# Shaping a minibinder against GpW

The target is the GpW protein from Alphaproteobacteria, or possibly one domain of it. Its site is mostly a helical face, with a strand and loop alongside.

Target sequence: MTLIELKARHSALLAARYSGTRSVSYDGKSVTYGSDAEMAAAIADIERRIAAMERGPGRIFRPHAVKDL

Starting binder, 92 residues: SSIRRVIKLVYSAFQNPLTVMAPRFPPKEFDEIEKEMKKAEKLDSPKELIKVFEKILKLVEKLAEKSKGKAKELFENEEDLLKEAIKYLKSQ

Predicted starting complex, target first:
Amino acid sequence: MTLIELKARHSALLAARYSGTRSVSYDGKSVTYGSDAEMAAAIADIERRIAAMERGPGRIFRPHAVKDL
Amino acid sequence: SSIRRVIKLVYSAFQNPLTVMAPRFPPKEFDEIEKEMKKAEKLDSPKELIKVFEKILKLVEKLAEKSKGKAKELFENEEDLLKEAIKYLKSQ
């Protein structure tokens, strides 16, 4: 369910940005971004979260996970 | 229910793209997608919903084939959403 929700939000943000608007309506909610840069940052964050969920918790390759004791 | 949540998420993910893309790409696929989404909103059965979402997926695949650049990226993301939704429904 969470992955479906992230993909739905991603799709709505991409559509809004493609059309040149900064207002996104999704899941009965409306969000207005202050700039295209803020929308791009939101899209990048969603893309990172989707990629993390598709890899799964047991496949972390980031350097911050290296220092386990 | 979780099924109704999935229907609402898919519906909302298509609502904006259909509104903003249809004037630029007025193919019959947009009309059929809108019709099938309205049908899905009224359904509660996973088996019936799978049939509707699979039909929508084929229509979105046709739109992606006709598209380039960012429009194609958008339709491919819609394909991914539909595939994940169908996978969920098949597990129900």
């Amino acid at each position: 369910m969470t992955l479906i929700e992230l993909k739905a939000r991603h799709s709505a943000l991409l559509a809004a940005r493609y059309s040149g608007t900064r207002s996104v309506s999704y899941d009965g909610k409306s969000v207005t971004y202050g700039s295209d840069a803020e929308m791009a940052a939101a899209i990048a964050d969603i893309e990172r979260r989707i990629a993390a969920m598709e890899r799964g918790p047991g496949r972390i390759f980031r350097p911050h996970a290296v220092k386990d004791l | 229910s979780s099924i109704r949540r999935v229907i609402k998420l898919v519906y909302s993910a298509f609502q904006n793209p259909l509104t903003v893309m249809a004037p630029r790409f007025p193919p019959k696929e947009f009309d059929e997608i809108e019709k099938e989404m309205k049908k899905a909103e009224k359904l509660d059965s996973p088996k019936e919903l799978i049939k509707v979402f699979e039909k929508i997926l084929k229509l979105v695949e046709k739109l992606a084939e006709k598209s380039k650049g960012k429009a194609k990226e958008l339709f491919e993301n819609e394909e991914d959403l539909l595939k994940e939704a169908i996978k969920y429904l098949k597990s129900q």

The structures and binding outcomes here are all predictions, with no measured affinities behind them.

The binder meets the target with helix 1, which includes positions 5 to 21, and helix 4, which includes positions 70 to 88. Mutations are always in the binder. Each candidate is built on the working design, the best so far, and compared with it.

## Helix 4 along the target's helical face

Is V6→M/L81→E/Y88→W predicted to bind more or less avidly than the starting design?

Result: Far less avidly, and no reliable pose emerges. All three original residues lie by target I4, with L81 also resting on target K7 and A8. Putting a charge into this largely nonpolar contact may be costly, though the two larger side chains could also interfere.

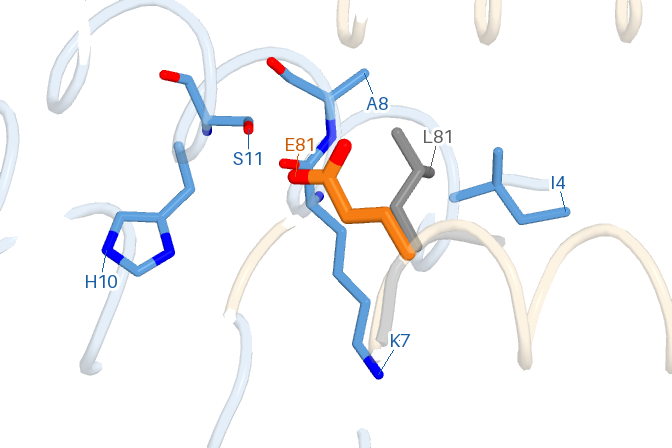
L81→E laid onto the starting pose near target I4, K7 and A8, with the old side chain gray, the new one orange and target residues blue. Only one of the repeated predictions is pictured each time, with dashes for its possible hydrogen bonds; a bond that most other predictions lack is treated as absent in the text.

Which ranks higher in predicted binding, P17→T/L74→M/D80→S or the working design?

Result: The candidate, which becomes the working design. Flexible M74 keeps leucine's contact with target A15 and also reaches target Y18. S80 hydrogen-bonds to target K7, which aspartate only grazed, while T17 sits more loosely on target A15 than proline did. The new contacts plausibly outweigh the loss of binder E84's salt bridge to target K7, but no mutation can be credited alone.

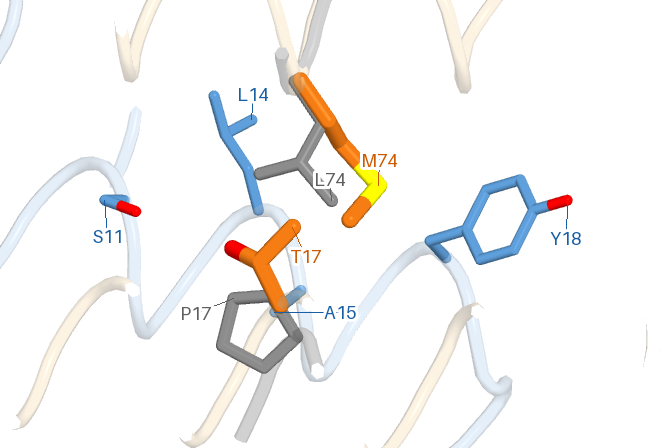
L74→M and P17→T beside target S11, L14, A15 and Y18.

Up, down or flat: predicted binding after L9→F/K70→M/E84→D?

Result: Down. L9 fits among target I4, E5, A8 and Y26, whereas the rigid phenylalanine keeps only the first two. Shorter D84 trades packing on target L3 and I4 for a salt bridge to target K7, and binder R5 loses its pairing with target D27. M70 adds contact with target R17, apparently too little to compensate.

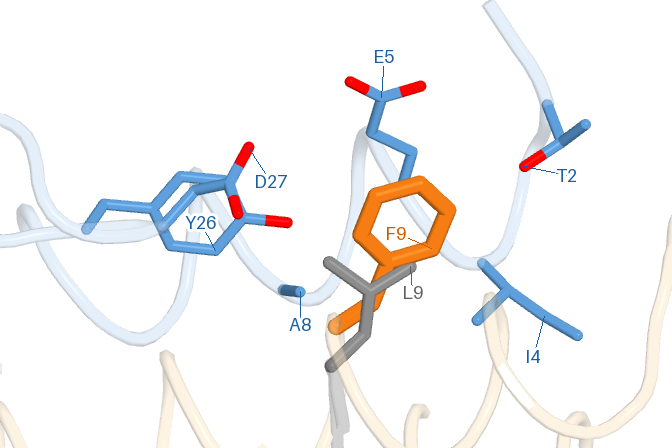
L9→F near target I4, E5, A8, Y26 and D27.

In which direction does M74→A/E84→S/A85→L move computed binding?

Result: Sharply downward. Alanine cannot span target A15 and Y18 as methionine does. S84 hydrogen-bonds to target K7 but gives up target L3 and I4, and L85 still only brushes target I4. Lost packing at both ends of the site is a likely cause.

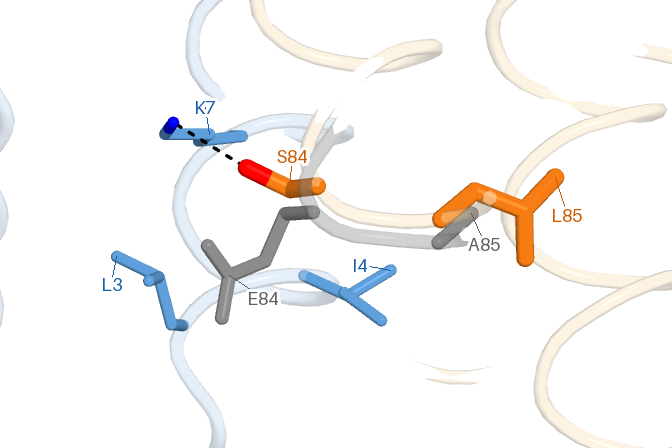
E84→S and A85→L beside target L3, I4 and K7.

Should we expect R24→F/N77→Q/E84→M to bind more or less avidly?

Result: Far less avidly, with no dependable placement of the binder. Beforehand, N77 rests on target L14, E84 covers target L3 and I4, and R24, in a loop, has no lasting contact. Without a pose, the contacts cannot say which mutation matters.

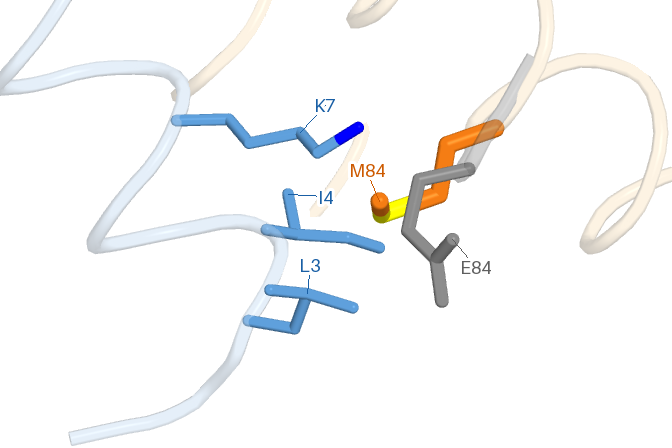
E84→M with target L3, I4 and K7.

Rank R5→I/N77→M/E84→L against the working design: which is predicted to bind more strongly?

Result: The working design, by a wide margin. M77 spreads over target H10, S11 and L14, and L84 adds packing on target K7. However, isoleucine cannot replace R5's salt bridges to target E5 and D27, and binder Y88 leaves target I4. Added hydrophobic contact seems a poor exchange for these.

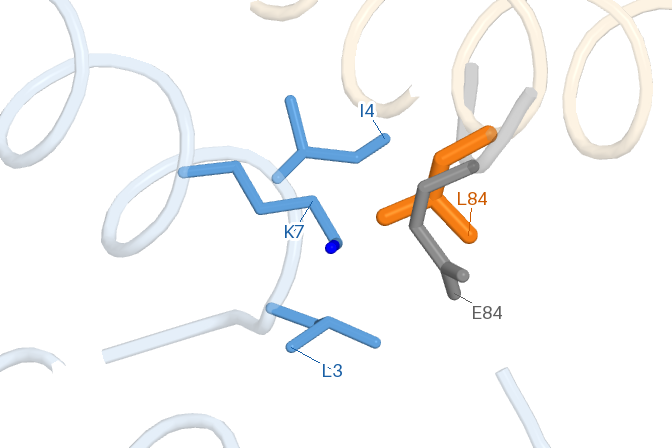
E84→L against target L3, I4 and K7.

## The two ends of the interface

Does predicted binding go up, go down or stay flat after R5→M/K70→R/Y88→K?

Result: Down. R70 and K88 retain their predecessors' contacts with target Y18 and I4, respectively. The clearest difference is at position 5, where neutral methionine just skims target E5, again suggesting that this acidic patch favors a positive partner.

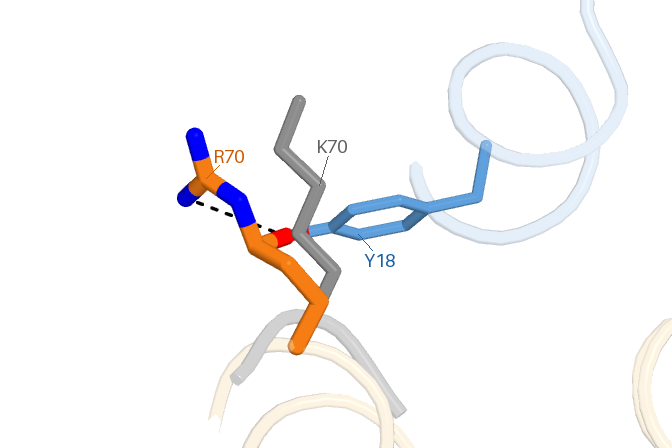
K70→R next to target Y18.

For V6→F/M21→E/M74→T, what is the direction of any change in modelled binding?

Result: Steeply downward, and the pose is uncertain. Both original methionines lie against target Y18, so a charged glutamate and a short threonine may deprive that ring of its nonpolar partners. Phenylalanine also adds bulk where V6 meets target I4.

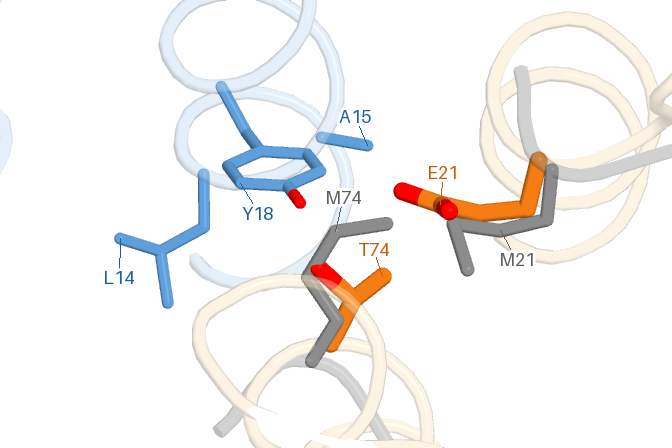
M74→T and M21→E near target L14, A15 and Y18.

Is L9→F/M21→F/E73→D expected to bind more or less avidly than the working design?

Result: Less avidly. F21 still meets target Y18, and D73 eases a like-charge approach to target E47. F9 again misses target Y26, hinting that leucine fits better, although the contacts change too little to explain the result firmly.

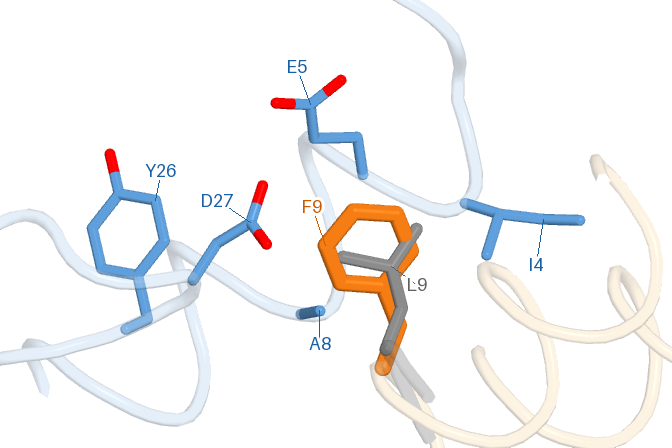
L9→F among target I4, E5, A8, Y26 and D27.

Which does the prediction rank higher, M74→Q/S80→A/E84→F or the working design?

Result: The working design, by far. Q74 hydrogen-bonds to target S11 and the backbone of target A15 but leaves target Y18. A80 has no hydroxyl to offer target K7. Although F84 covers target L3, I4 and K7, the pose shifts and binder L81 and Y88 both lose target I4. The new bonds may come at the expense of the overall fit.

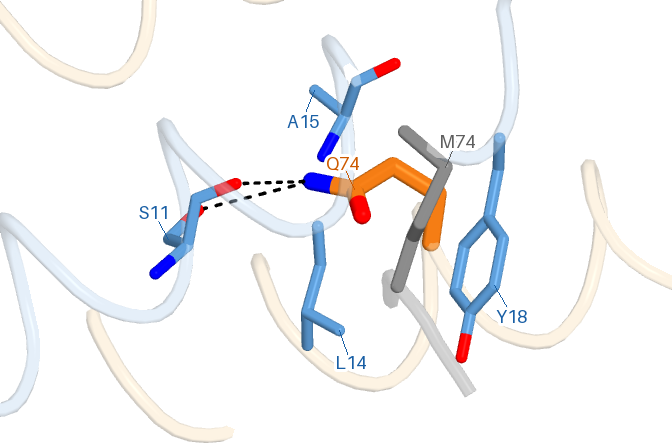
M74→Q beside target S11, L14, A15 and Y18.

## Helix 1 and its surroundings

Up, down or flat: computed binding with R5→I/L9→E/E78→S?

Result: Down. Arginine's salt bridges vanish, and E9 replaces most of leucine's packing with a negative charge near target E5 and D27, probably turning attraction into repulsion. S78 also lacks glutamate's hydrogen bond to target S11.

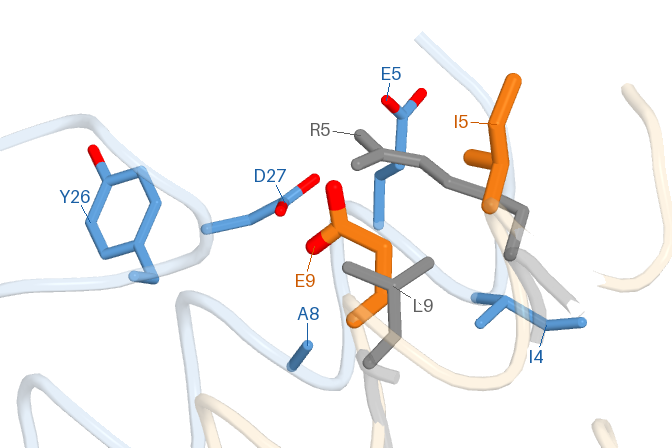
L9→E and R5→I near target I4, E5, A8, Y26 and D27.

Which way does R5→I/A13→L/R24→E send predicted binding?

Result: Far downward. R5's salt bridges go again, and E24 finds no steady partner. L13 presses on target S11 and A12, where alanine made only glancing contact with the helix. Its bulk may wedge helix 1 away, since binder L9 loses target A8 and binder N16 loses its hydrogen bond to the backbone of target S25.

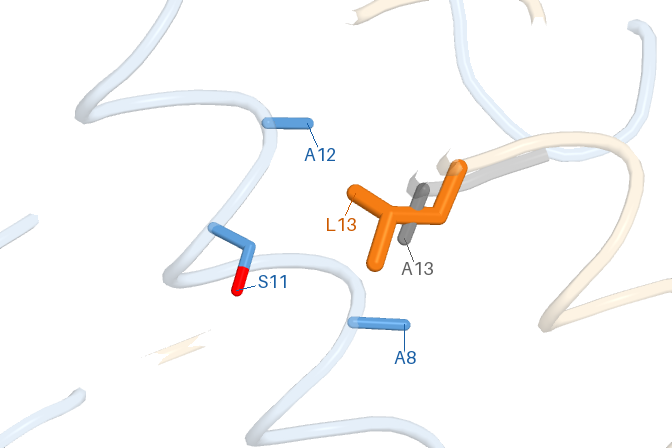
A13→L facing target A8, S11 and A12.

Does the prediction have V20→A/N77→S/A85→S binding more or less avidly?

Result: Far more avidly, and it becomes the working design. A20 keeps only target A15 of valine's partners, releasing target Y18 and S19. S77 rests on target S11 instead of L14, and S85 stays marginal to target I4. Binder R24 and A71 now meet target Y18, while binder K70 leaves it and binder E78 loses its bond to target S11. Smaller side chains at 20 and 77 may let the helices seat better, though the individual effects are not separated.

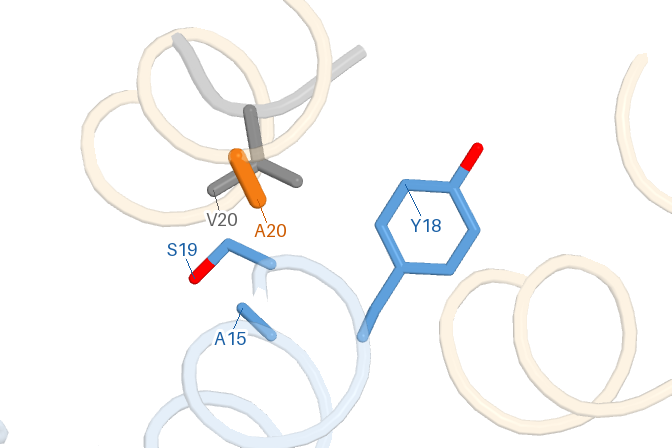
V20→A beside target A15, Y18 and S19.

Rank A20→K/R24→Y/S77→G against this working design: which looks stronger in the prediction?

Result: The working design. K20 and Y24 hydrogen-bond to the backbone of target S23 and S19, respectively, but binder positions 24 and 74 both lose target Y18. Glycine gives up the contact with target S11 and may loosen helix 4. Once more, extra hydrogen bonds do not seem to repay lost packing.

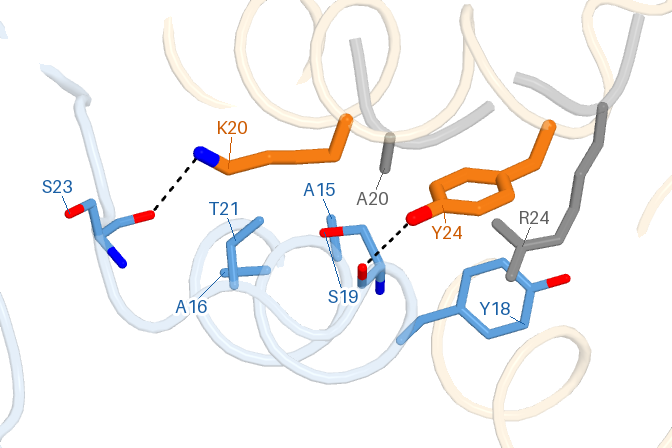
A20→K and R24→Y near target A15, A16, Y18, S19 and S23.

## The middle of helix 4

After R24→K/S77→L/E78→W, is modelled binding up, down or flat?

Result: Down. K24 loses arginine's contact with target Y18, and W78 finds no stable partner where glutamate grazed target S11. L77 reaches target H10 and L14 as well as S11, but may hold the helices apart in doing so.

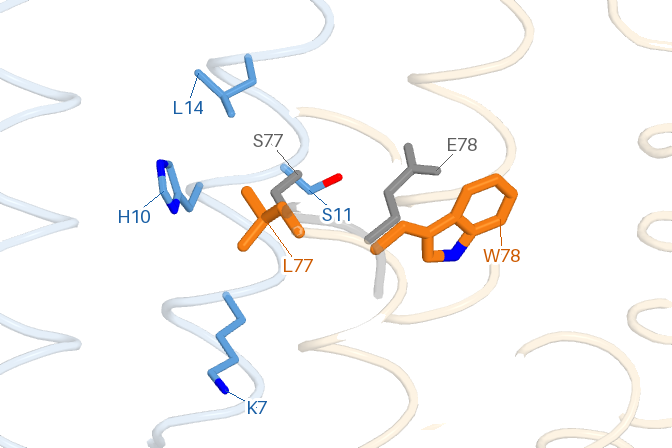
S77→L and E78→W by target K7, H10, S11 and L14.

In what direction does R5→G/S77→T/E84→A shift expected binding?

Result: Downward. T77 adds a hydrogen bond to target S11 and touches target H10 and L14. Yet glycine removes R5's salt bridges, and A84 no longer reaches target L3 or I4. Those losses could explain the drop, so threonine itself is hard to judge.

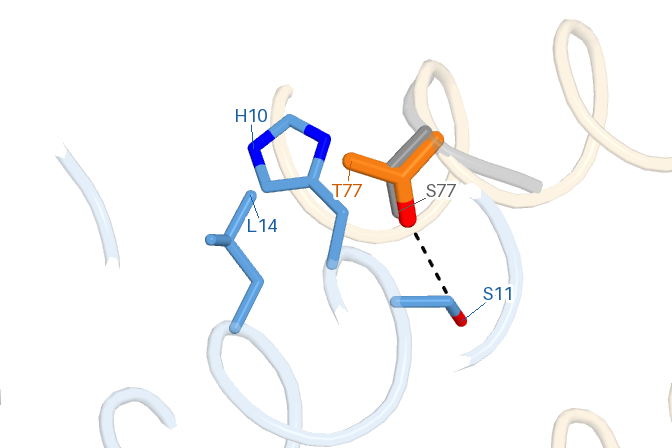
S77→T against target H10, S11 and L14.

Is R24→H/S77→R/E84→D predicted to bind more or less avidly?

Result: Far less avidly. H24 preserves the contact with target Y18. R77 hydrogen-bonds to target H10 but brings bulk and positive charge next to target K7, a probable penalty. D84 again gains a salt bridge to target K7 while surrendering target L3 and I4.

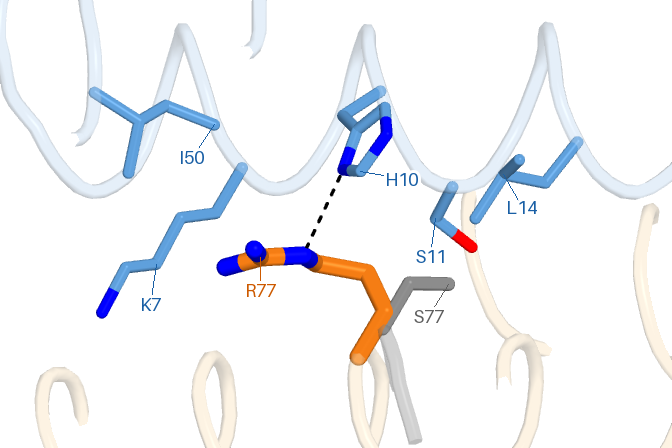
S77→R among target K7, H10, S11 and L14.

## What the target favors

The best design carries P17→T/V20→A/L74→M/N77→S/D80→S/A85→S. It is predicted to bind far better than the start, with a confidently modelled interface.

Final sequence: SSIRRVIKLVYSAFQNTLTAMAPRFPPKEFDEIEKEMKKAEKLDSPKELIKVFEKILKLVEKLAEKSKGKAKEMFESEESLLKESIKYLKSQ

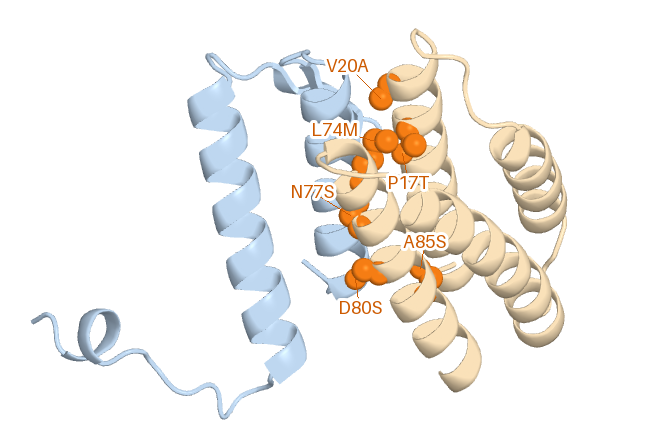
The final complex, with the target pale blue, the binder pale orange and side chains that differ from the start as orange spheres.

Because mutations come in groups, preferences at single positions are inferences. On helix 1, the predictions favor arginine at 5 for target E5 and D27, leucine at 9 against target A8, and asparagine at 16 for the backbone of target S25. Around target Y18 they favor long side chains, M21, R24 and M74, together with small A71.

Along helix 4, they favor serine at 80 for target K7, with L81, E84 and Y88 covering target I4. Glutamate's reach appears useful despite nearby target E54, but length alone is not enough, since candidates with hydrophobic replacements also fare poorly. Where the binder faces the middle of the target helix, small residues are preferred: alanine at 13 and 20, and serine at 77.

The predictions disfavor removing the charge at 5, an acid or aromatic ring at 9, short or polar residues at 74, and either bulk or glycine at 77. Above all, they discourage gaining new contacts at the cost of the packing around target I4 and Y18.